The binder covers a patch of 2-dehydro-3-deoxygalactonokinase from Donghicola where strands meet loops. Hydrophobic side chains lie there among serines, acidic residues and stretches of accessible backbone.

The target sequence is: MTSSAKNSPWHGALIEGATATLWTFDAGRAMGPAQTETLPDNAIIAGDSSYTLAVPCPVIPDALPSSGPQRVLPTVTQAAPRDRLTWARVAAIGFQSLNPEWDGILCLPGHDTTYWVHLSAKEIVSFQGCATPQLARTLNASTTPETEAAEQTMSRPANLAAQIHTAQVSQNANALLGHLLGAEIAATRPYWLGQEVALIGTTPITEAYATILNAQHVPLIRADGTKMVEKGFQILNAL

The starting binder is a nanobody: DVQLVESGGGLVQPGGSLRLSCAASESLSRLVKVAWYRQGPGEQRELVAVIELFGGTEYADSVKGRFTISRDNAKNMVYLLMSNLRPEDTAVYYCNRNPNAPWGQGTQVTVSS

Predicted structure:
């Protein structure tokens, strides 16, 4: 970056399919996000891209590859189970920069996907995406879970499909969310059991995760997902 | 402010192939997506294929398996490879980032025996 460019606004973009979400940074202040279909030349691009890096890998990269006039944060991949860590890597970078000795688990509920990420020695060791937010929205679940429904599904996750239907017949949107979360929490036990978990999100379903994880007596800390993404882009811009 | 200019149309026999080109006036990597549209005689413009910045694609059902969209960000080019062409593919073809952006002149494709 040239000397004159340091005083110019710059941008962070999360790519999701045919659209992008854009943050503008000017004089140390973050503005946005806003949806866009056109990227500025000085954008830092993150999300789901063709630039990839397999786990285990550093949380914070040493440098960013270029794609034309933009710089790109590689998408983190995992072969088994097959998965791609997209937007949540930016939040993980922000979190790691503020918690440089963190050795534990991040839980990052997003609009469509919740990511569980294992951080150790400043590396992403493994991760797992879960489609619970997408399922909850598609099935018209509540944002407040019934804890008892979650416990039922946690103890017998194979019952999920029938429990979803029973909740729908009963018009019980809280039980529906409970069943969905119960299935996820059972499946992600290898991440959270015996671990401190940082819950990082800004959507209403984030509070539902907190409710169920607290009921399991998981040690939780909280971080603002929007602030972690903003900080993540600031760290990337400084590279 | 990225302008897209279509070329490569022509007359082709049924079953033939043709490659359309879409040249960007500036860095193509600024566009999160580019799409091909077409407009037949007396018809409304319809979406044919979409390509995203990093290569994700979507196709209209009428062209799936016959058309291939691609993009070369380094060369600032988007392509539409059309194979097994049918008379129903006869249209003016346009590339654009979305329907609300200014349209180019398009390129005519005519499929007839």
């Amino acid at each position: 970056m040239t000397s004159s460019a340091k005083n110019s606004p710059w941008h962070g973009a999360l790519i999701e399919g045919a659209t992008a979400t854009l943050w503008t940074f000017d004089a140390g202040r973050a503005m946005g996000p806003a949806q866009t279909e056109t990227l500025p030349d000085n954008a830092i691009i993150a999300g789901d891209s063709s630039y990839t890096l397999a786990v285990p890998c550093p949380v914070i990269p040493d440098a960013l590859p270029s794609s034309g006039p933009q710089r790109v944060l590689p998408t983190v991949t995992q072969a088994a189970p097959r998965d791609r860590l997209t937007w949540a890597r930016v939040a993980a970078i922000g979190f790691q920069s503020l918690n440089p000795e963190w050795d534990g688990i991040l839980c990052l509920p997003g609009h469509d996907t919740t990511y569980w990420v294992h951080l150790s020695a400043k590396e992403i060791v493994s991760f797992q995406g879960c489609a619970t937010p997408q399922l909850a929205r598609t099935l018209n679940a509540s944002t407040t879970p019934e804890t008892e429904a979650a416990e039922q599904t946690m103890s017998r996750p194979a019952n999920l499909a029938a429990q979803i239907h029973t909740a729908q017949v009963s018009q019980n949107a809280n039980a529906l969310l409970g069943h969905l979360l119960g299935a996820e929490i059972a499946a992600t036990r290898p991440y959270w059991l015996g671990q401190e978990v940082a819950l990082i999100g800004t959507t209403p379903i984030t509070e539902a995760y907190a409710t169920i994880l607290n009921a399991q007596h998981v040690p939780l800390i909280r971080a603002d997902g929007t602030k972690m993404v903003e900080k993540g882009f600031q760290i990337l811009n400084a590279l | 402010d990225v302008q897209l200019v279509e070329s490569g149309g022509g007359l082709v026999q049924p079953g033939g192939s043709l490659r359309l080109s879409c040249a960007a006036s500036e860095s193509l990597s600024r566009l999160v997506k580019v799409a091909w549209y077409r407009q037949g005689p007396g018809e409304q413009r319809e979406l044919v294929a979409v390509i995203e910045l990093f290569g994700g694609t979507e196709y209209a059902d009428s062209v799936k398996g016959r058309f291939t969209i691609s993009r070369d960000n380094a060369k600032n080019m988007v392509y539409l490879l059309m194979s097994n062409l049918r008379p129903e593919d006869t249209a003016v073809y346009y590339c654009n980032r979305n329907p609300n952006a200014p349209w180019g002149q398009g390129t005519q494709v005519t499929v007839s025996s």

Numbering is sequential along each chain and follows no antibody scheme. All structures and binding outcomes here are computed predictions, and none comes from an experiment.

## Mutant 1: L53R

L53R, in CDR2, is predicted to be strongly beneficial. The leucine only grazes target L39 and I45. Arginine lies against target I15 and L39 and hydrogen-bonds to Q70 and to S67, including its backbone. Its long stem probably suits the hydrophobic surface while delivering a polar tip to the loop beyond. Although CDR1 gives up some contacts, this mutant becomes the reference, the best design so far and the basis for further mutations.

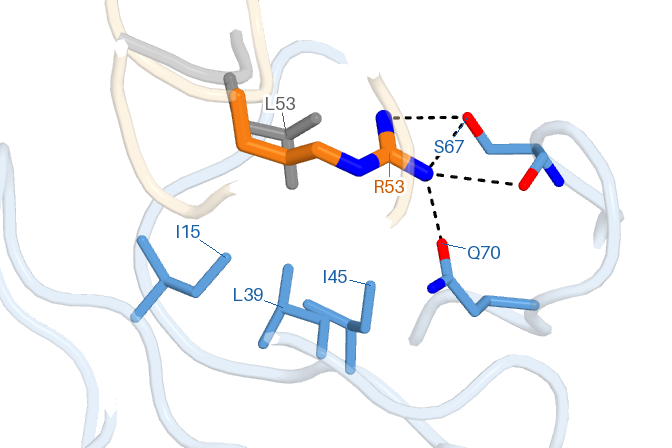
L53R, with the old side chain in gray, the new one in orange, and target I15, L39, I45, S67 and Q70 in blue. Here and below, any dashes link polar atoms that lie close in one sampled model; the text counts only contacts that most of the models share.

## Mutant 2: R30Y, K33R, F54G

Together, R30Y and K33R in CDR1 and F54G in CDR2 rank far worse than the reference. The mutant cannot be placed reliably, so only the old contacts are known. Binder R30 forms a salt bridge with target D41, K33 brushes target A18, and F54 sits among target I15, I45, S49, Y51 and V72. Emptying that largely hydrophobic pocket is a plausible cause, though no mutation is isolated.

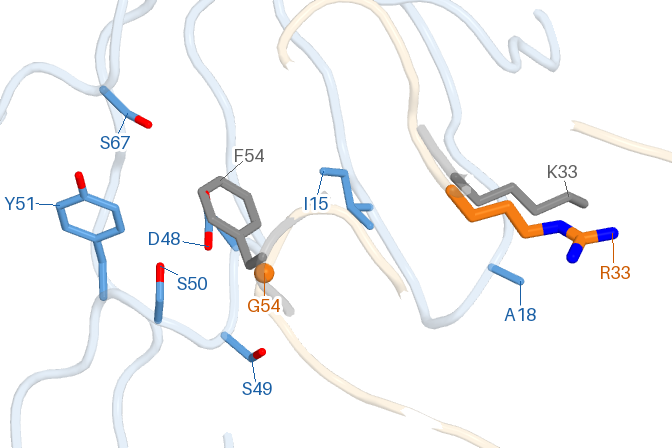
F54G and K33R, with target I15, A18, S49 and Y51.

## Mutant 3: S29A, F54D

The calculation strongly disfavors S29A with F54D. In CDR1, alanine keeps the serine's backbone hydrogen bond to target Q70. Aspartate, however, trades the phenyl ring's packing for a hydrogen bond to target S49 and brings a negative charge near target D48. Lost packing and repulsion probably outweigh a new salt bridge from binder R53 to D48.

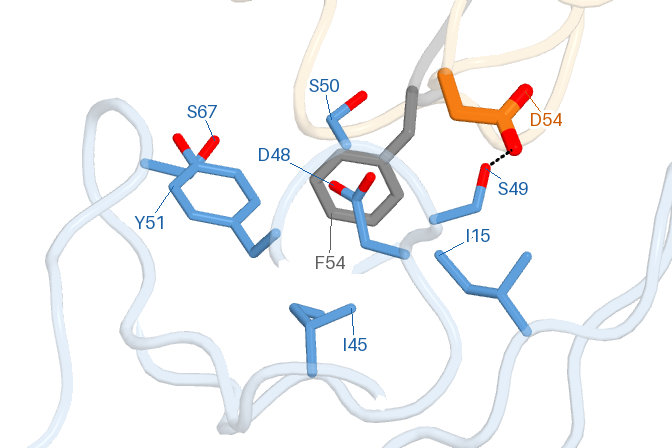
F54D, with target I15, I45, D48, S49 and Y51.

## Mutant 4: R53H

R53H ranks worse than the reference. Histidine still rests against target I15 and L39, but the hydrogen bonds to S67 and Q70 are gone. It is presumably too short to serve both sites.

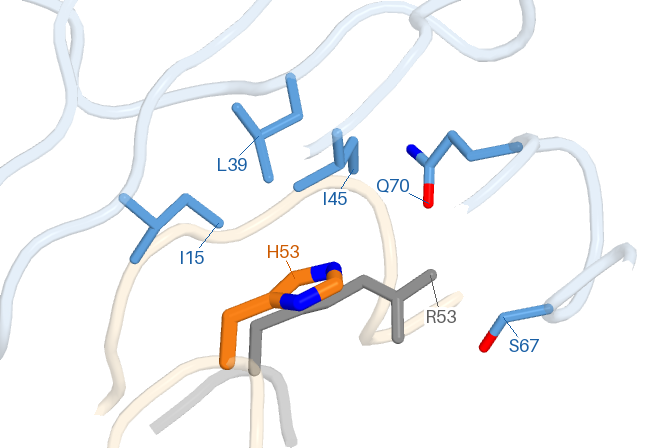
R53H, with target I15, L39, S67 and Q70.

## Mutant 5: R53F

R53F is predicted to be strongly deleterious. The ring contacts target I15, L39 and I45 but has no donors for S67 or Q70. Hydrophobic contact alone apparently cannot replace the arginine's hydrogen bonds.

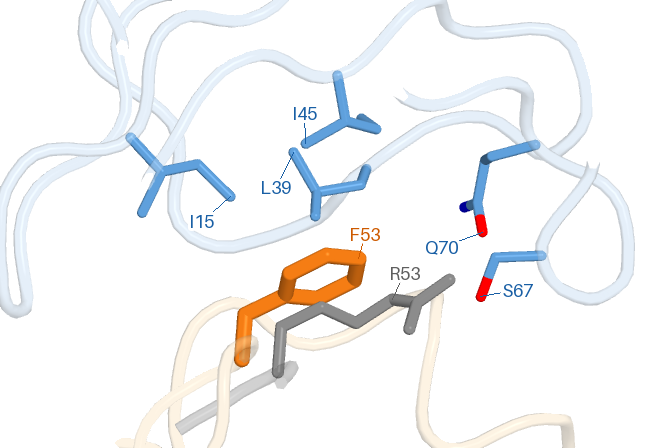
R53F, with target I15, L39, I45, S67 and Q70.

## Mutant 6: V32P, F54W

Combining V32P in CDR1 with F54W ranks far worse, and no trustworthy model of the complex emerges. In the reference, binder V32 lies against target T19, A20, E37 and L39 and pairs its backbone with that of E37. Proline lacks an amide hydrogen and could disrupt the pairing, while tryptophan may be too large for the phenylalanine's pocket. Either or both could be responsible.

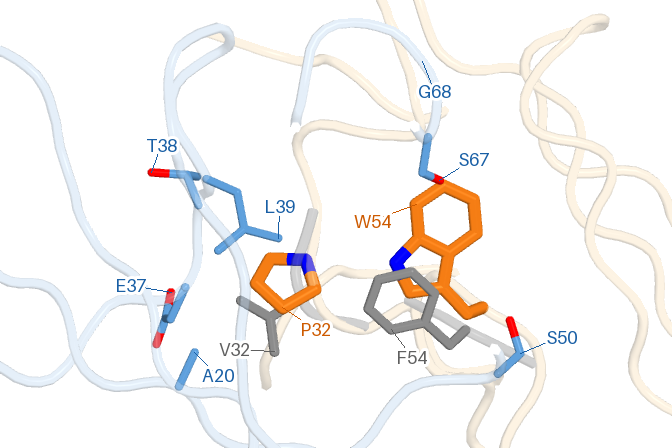
F54W and V32P, laid onto the reference pose, with target A20, E37, L39, S50 and S67.

## Mutant 7: K33A, N98A

K33A together with N98A in CDR3 is favored by the calculation. Binder A33 settles against target A18, which the lysine only skimmed. A98 loses the asparagine's hydrogen bond to target E37 but stays in contact with it, and binder R97 now meets target T38. Smaller side chains may allow a closer fit, although their separate effects are unknown. Both mutations join the reference.

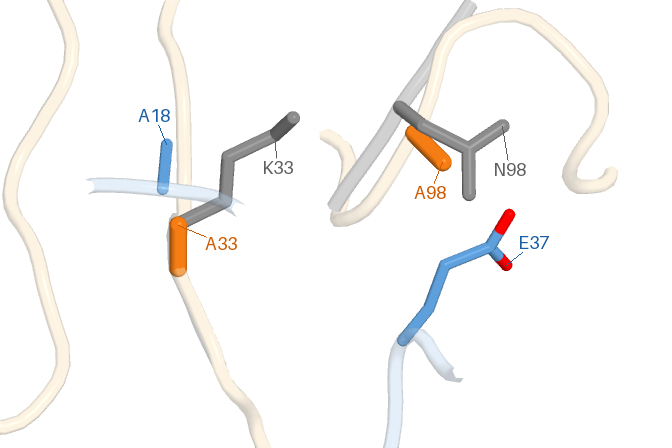
N98A and K33A, with target A18 and E37.

## Mutant 8: R53K, F54I, R97H

The combination of R53K, F54I and R97H is strongly disfavored. Lysine preserves the hydrogen bonds to target S67 and Q70. Isoleucine stays in the pocket, losing target Y51 but gaining contact with A46 and G47 and backbone hydrogen bonds with S50. In CDR3, histidine only grazes target T38, where the arginine rested. These modest shifts do not readily explain so large a drop.

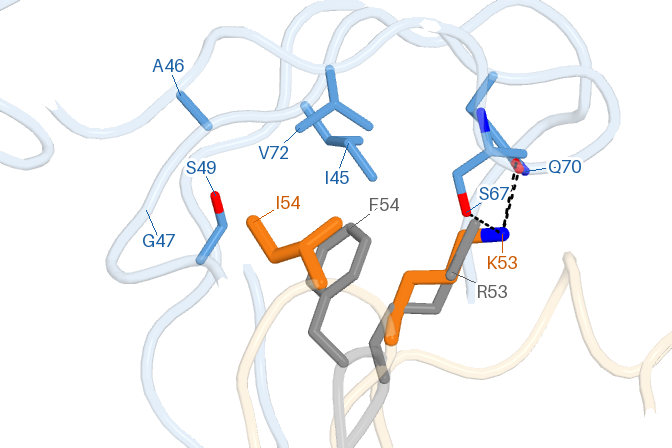
F54I and R53K, with target I45, A46, G47, S67, Q70 and V72.

## Mutant 9: L31K, R53H, F54Y

With L31K in CDR1, R53H and F54Y, the design ranks far worse, and its position on the target is uncertain. Binder L31 makes only marginal contact with target E37, T38 and L39 in the reference. R53H is already disfavored alone, and a new charge at 31 or a hydroxyl in the pocket may add to the cost.

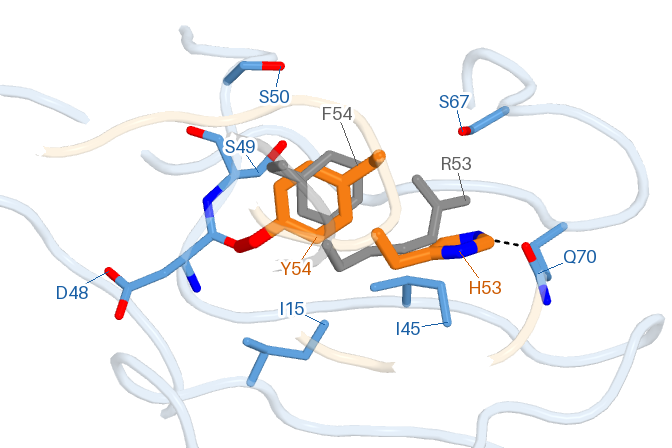
F54Y and R53H, with target I15, I45, S49, S67 and Q70.

## Mutant 10: V32P, E52R, F54W

V32P, E52R and F54W are jointly predicted to be strongly deleterious. As in mutant 6, which shares the proline and tryptophan, there is no reliable structure to inspect. Binder E52, in CDR2, lies against target G17 and A18 in the reference. Arginine there does not rescue the pair, and its own effect is unknown.

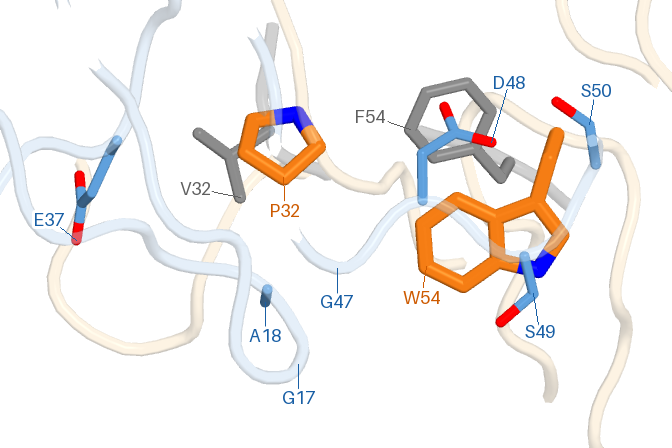
V32P and F54W, with target G17, A18, E37, D48 and S49.

## Mutant 11: S29Y, E52A, N100K

The mutant carrying S29Y, E52A and N100K ranks better. Tyrosine keeps the backbone hydrogen bond to target Q70 and lays its ring along target S67, G68 and P69; glycine and proline often make a good seat for an aromatic. In CDR3, lysine turns a marginal contact with target E37 into a salt bridge. Alanine at 52 largely withdraws from target G17 and A18. The ring and the charge are both plausible contributors, and all three mutations enter the reference.

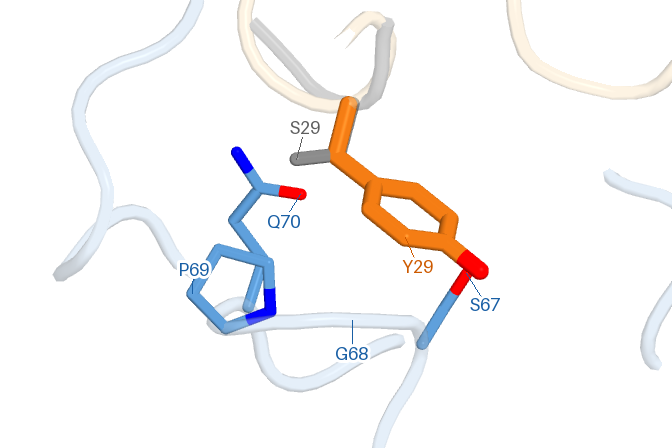
S29Y, with target S67, G68, P69 and Q70.

## Mutant 12: Y29F, V32I, F54M

The calculation strongly disfavors Y29F with V32I and F54M. Phenylalanine at 29 reproduces the tyrosine's contacts, so suspicion falls on the other mutations. Binder I32 loses the backbone pairing with target E37. M54 touches only target D48 and S50, giving up I15, I45, Y51 and V72, and neighboring binder R53 loses I15 too.

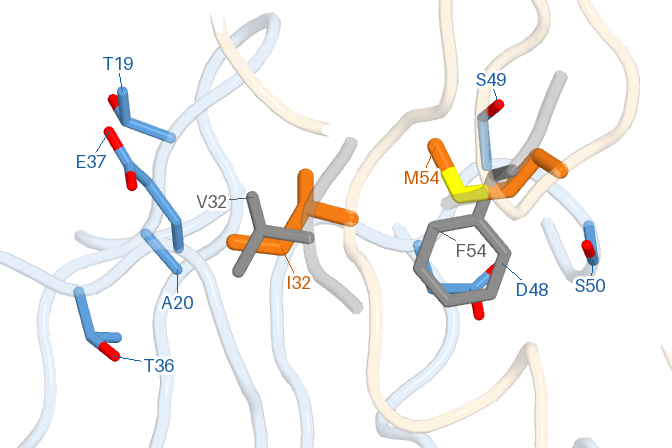
V32I and F54M, with target T19, A20, E37, D48 and S50.

## Mutant 13: R30A

R30A is predicted to be neutral. The salt bridge to target D41 disappears, while the backbone hydrogen bond with target L39 survives. The bridge therefore seems to add little, perhaps because water competes well for both charges. The reference keeps R30.

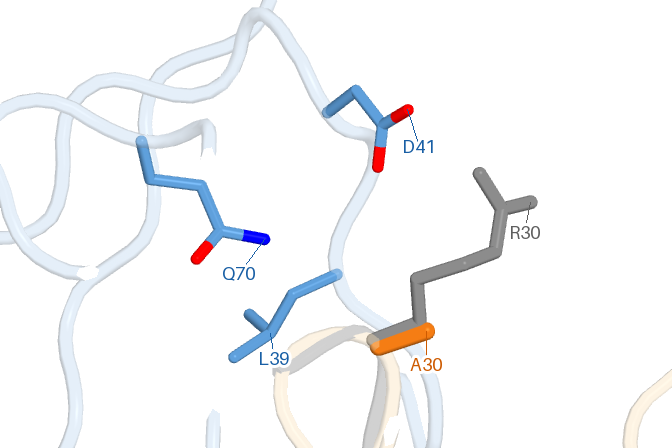
R30A, with target L39, D41 and Q70.

## Mutant 14: F54Y, R97M, K100D

F54Y, R97M and K100D together rank far worse. Tyrosine leaves the hydrophobic pocket residues for target G17, D48 and S49. Methionine loosens the arginine's contact with target E37, and aspartate replaces the salt bridge to E37 with a like charge. Both lost packing and repulsion probably contribute.

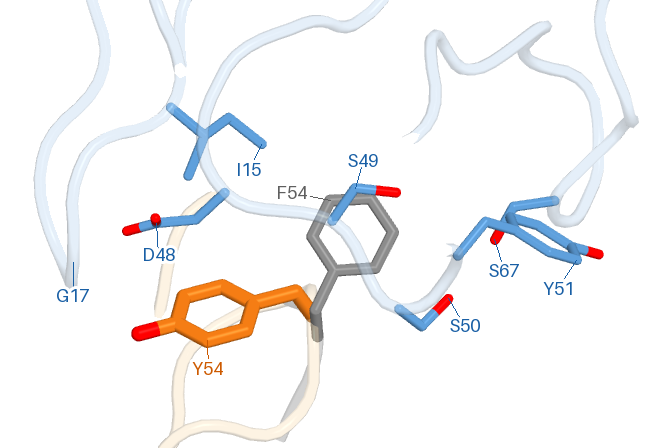
F54Y, with target I15, G17, D48, S49 and Y51.

## Mutant 15: R53L

The reversion R53L is predicted to be strongly deleterious. Leucine retains contact with target I15 but loses L39 and the hydrogen bonds to S67 and Q70, while binder V32 and F54 also shed some packing. This mirrors mutant 1 and suggests that the later gains have not made the arginine dispensable.

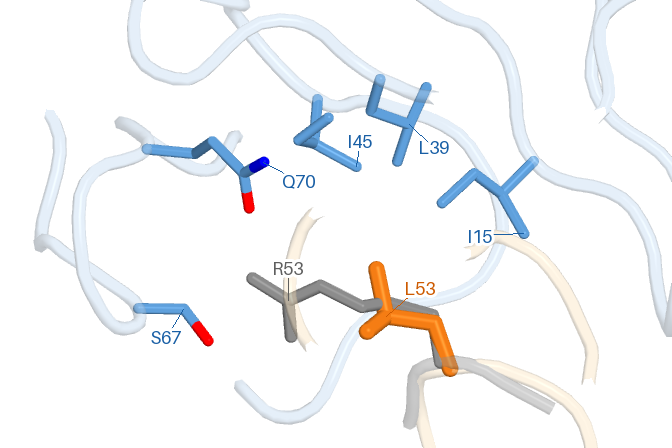
R53L, with target I15, L39, S67 and Q70.

## Mutant 16: K100N

The reversion K100N ranks worse than the reference. Asparagine scarcely reaches target E37, and the salt bridge is lost. This isolates one mutation from mutant 11 and suggests that this charge pair, unlike the one with target D41, makes a useful contribution.

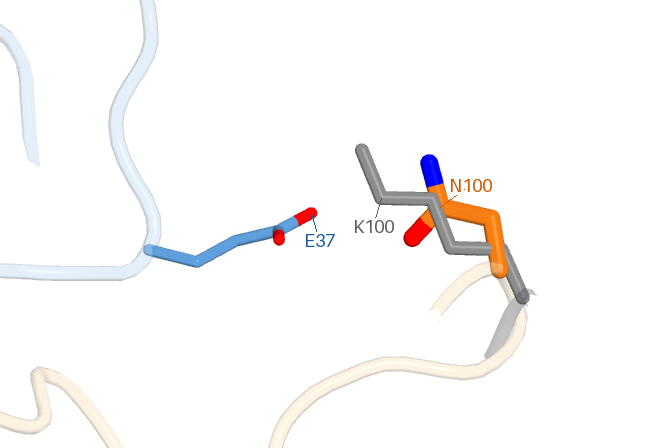
K100N, with target E37.

## What the target wants

The best design overall is mutant 11, which carries S29Y, K33A, E52A, L53R, N98A and N100K. It ranks far better than the start, and its interface is modelled with confidence.

Its sequence is: DVQLVESGGGLVQPGGSLRLSCAASESLYRLVAVAWYRQGPGEQRELVAVIARFGGTEYADSVKGRFTISRDNAKNMVYLLMSNLRPEDTAVYYCNRAPKAPWGQGTQVTVSS

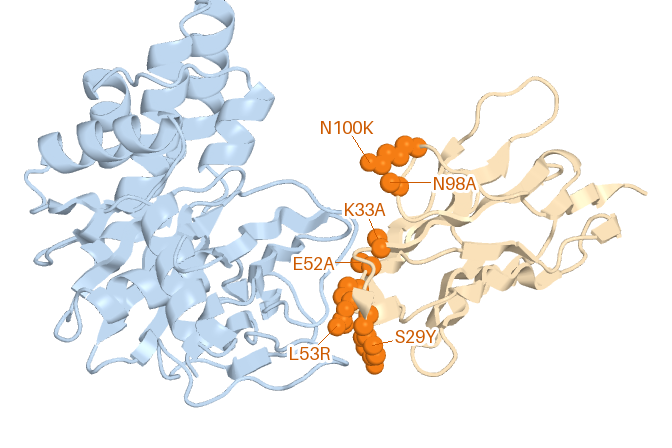
The whole final complex, with the target in pale blue, the binder in pale orange and side chains that differ from the start as orange spheres.

The predictions favor a binder anchored by adjacent CDR2 residues. Position 53 does best with arginine, which crosses target I15 and L39 and donates hydrogen bonds to S67 and Q70. Position 54 does best with phenylalanine among target I15, I45, Y51 and V72. Every mutant that replaces it ranks far worse, although each also carries other mutations.

Around this anchor, the calculation favors lysine at 100 opposite target E37, and the best designs keep valine at 32, with CDR1 backbone paired to target E37 and L39. Tyrosine at 29 and alanines at 33, 52 and 98 are supported only in combination, while the arginine side chain at 30 appears optional.

The predictions argue against shorter or purely hydrophobic residues at 53. On the less direct evidence of combined mutations, they also disfavor proline or isoleucine at 32 and acidic side chains next to target E37 or D48.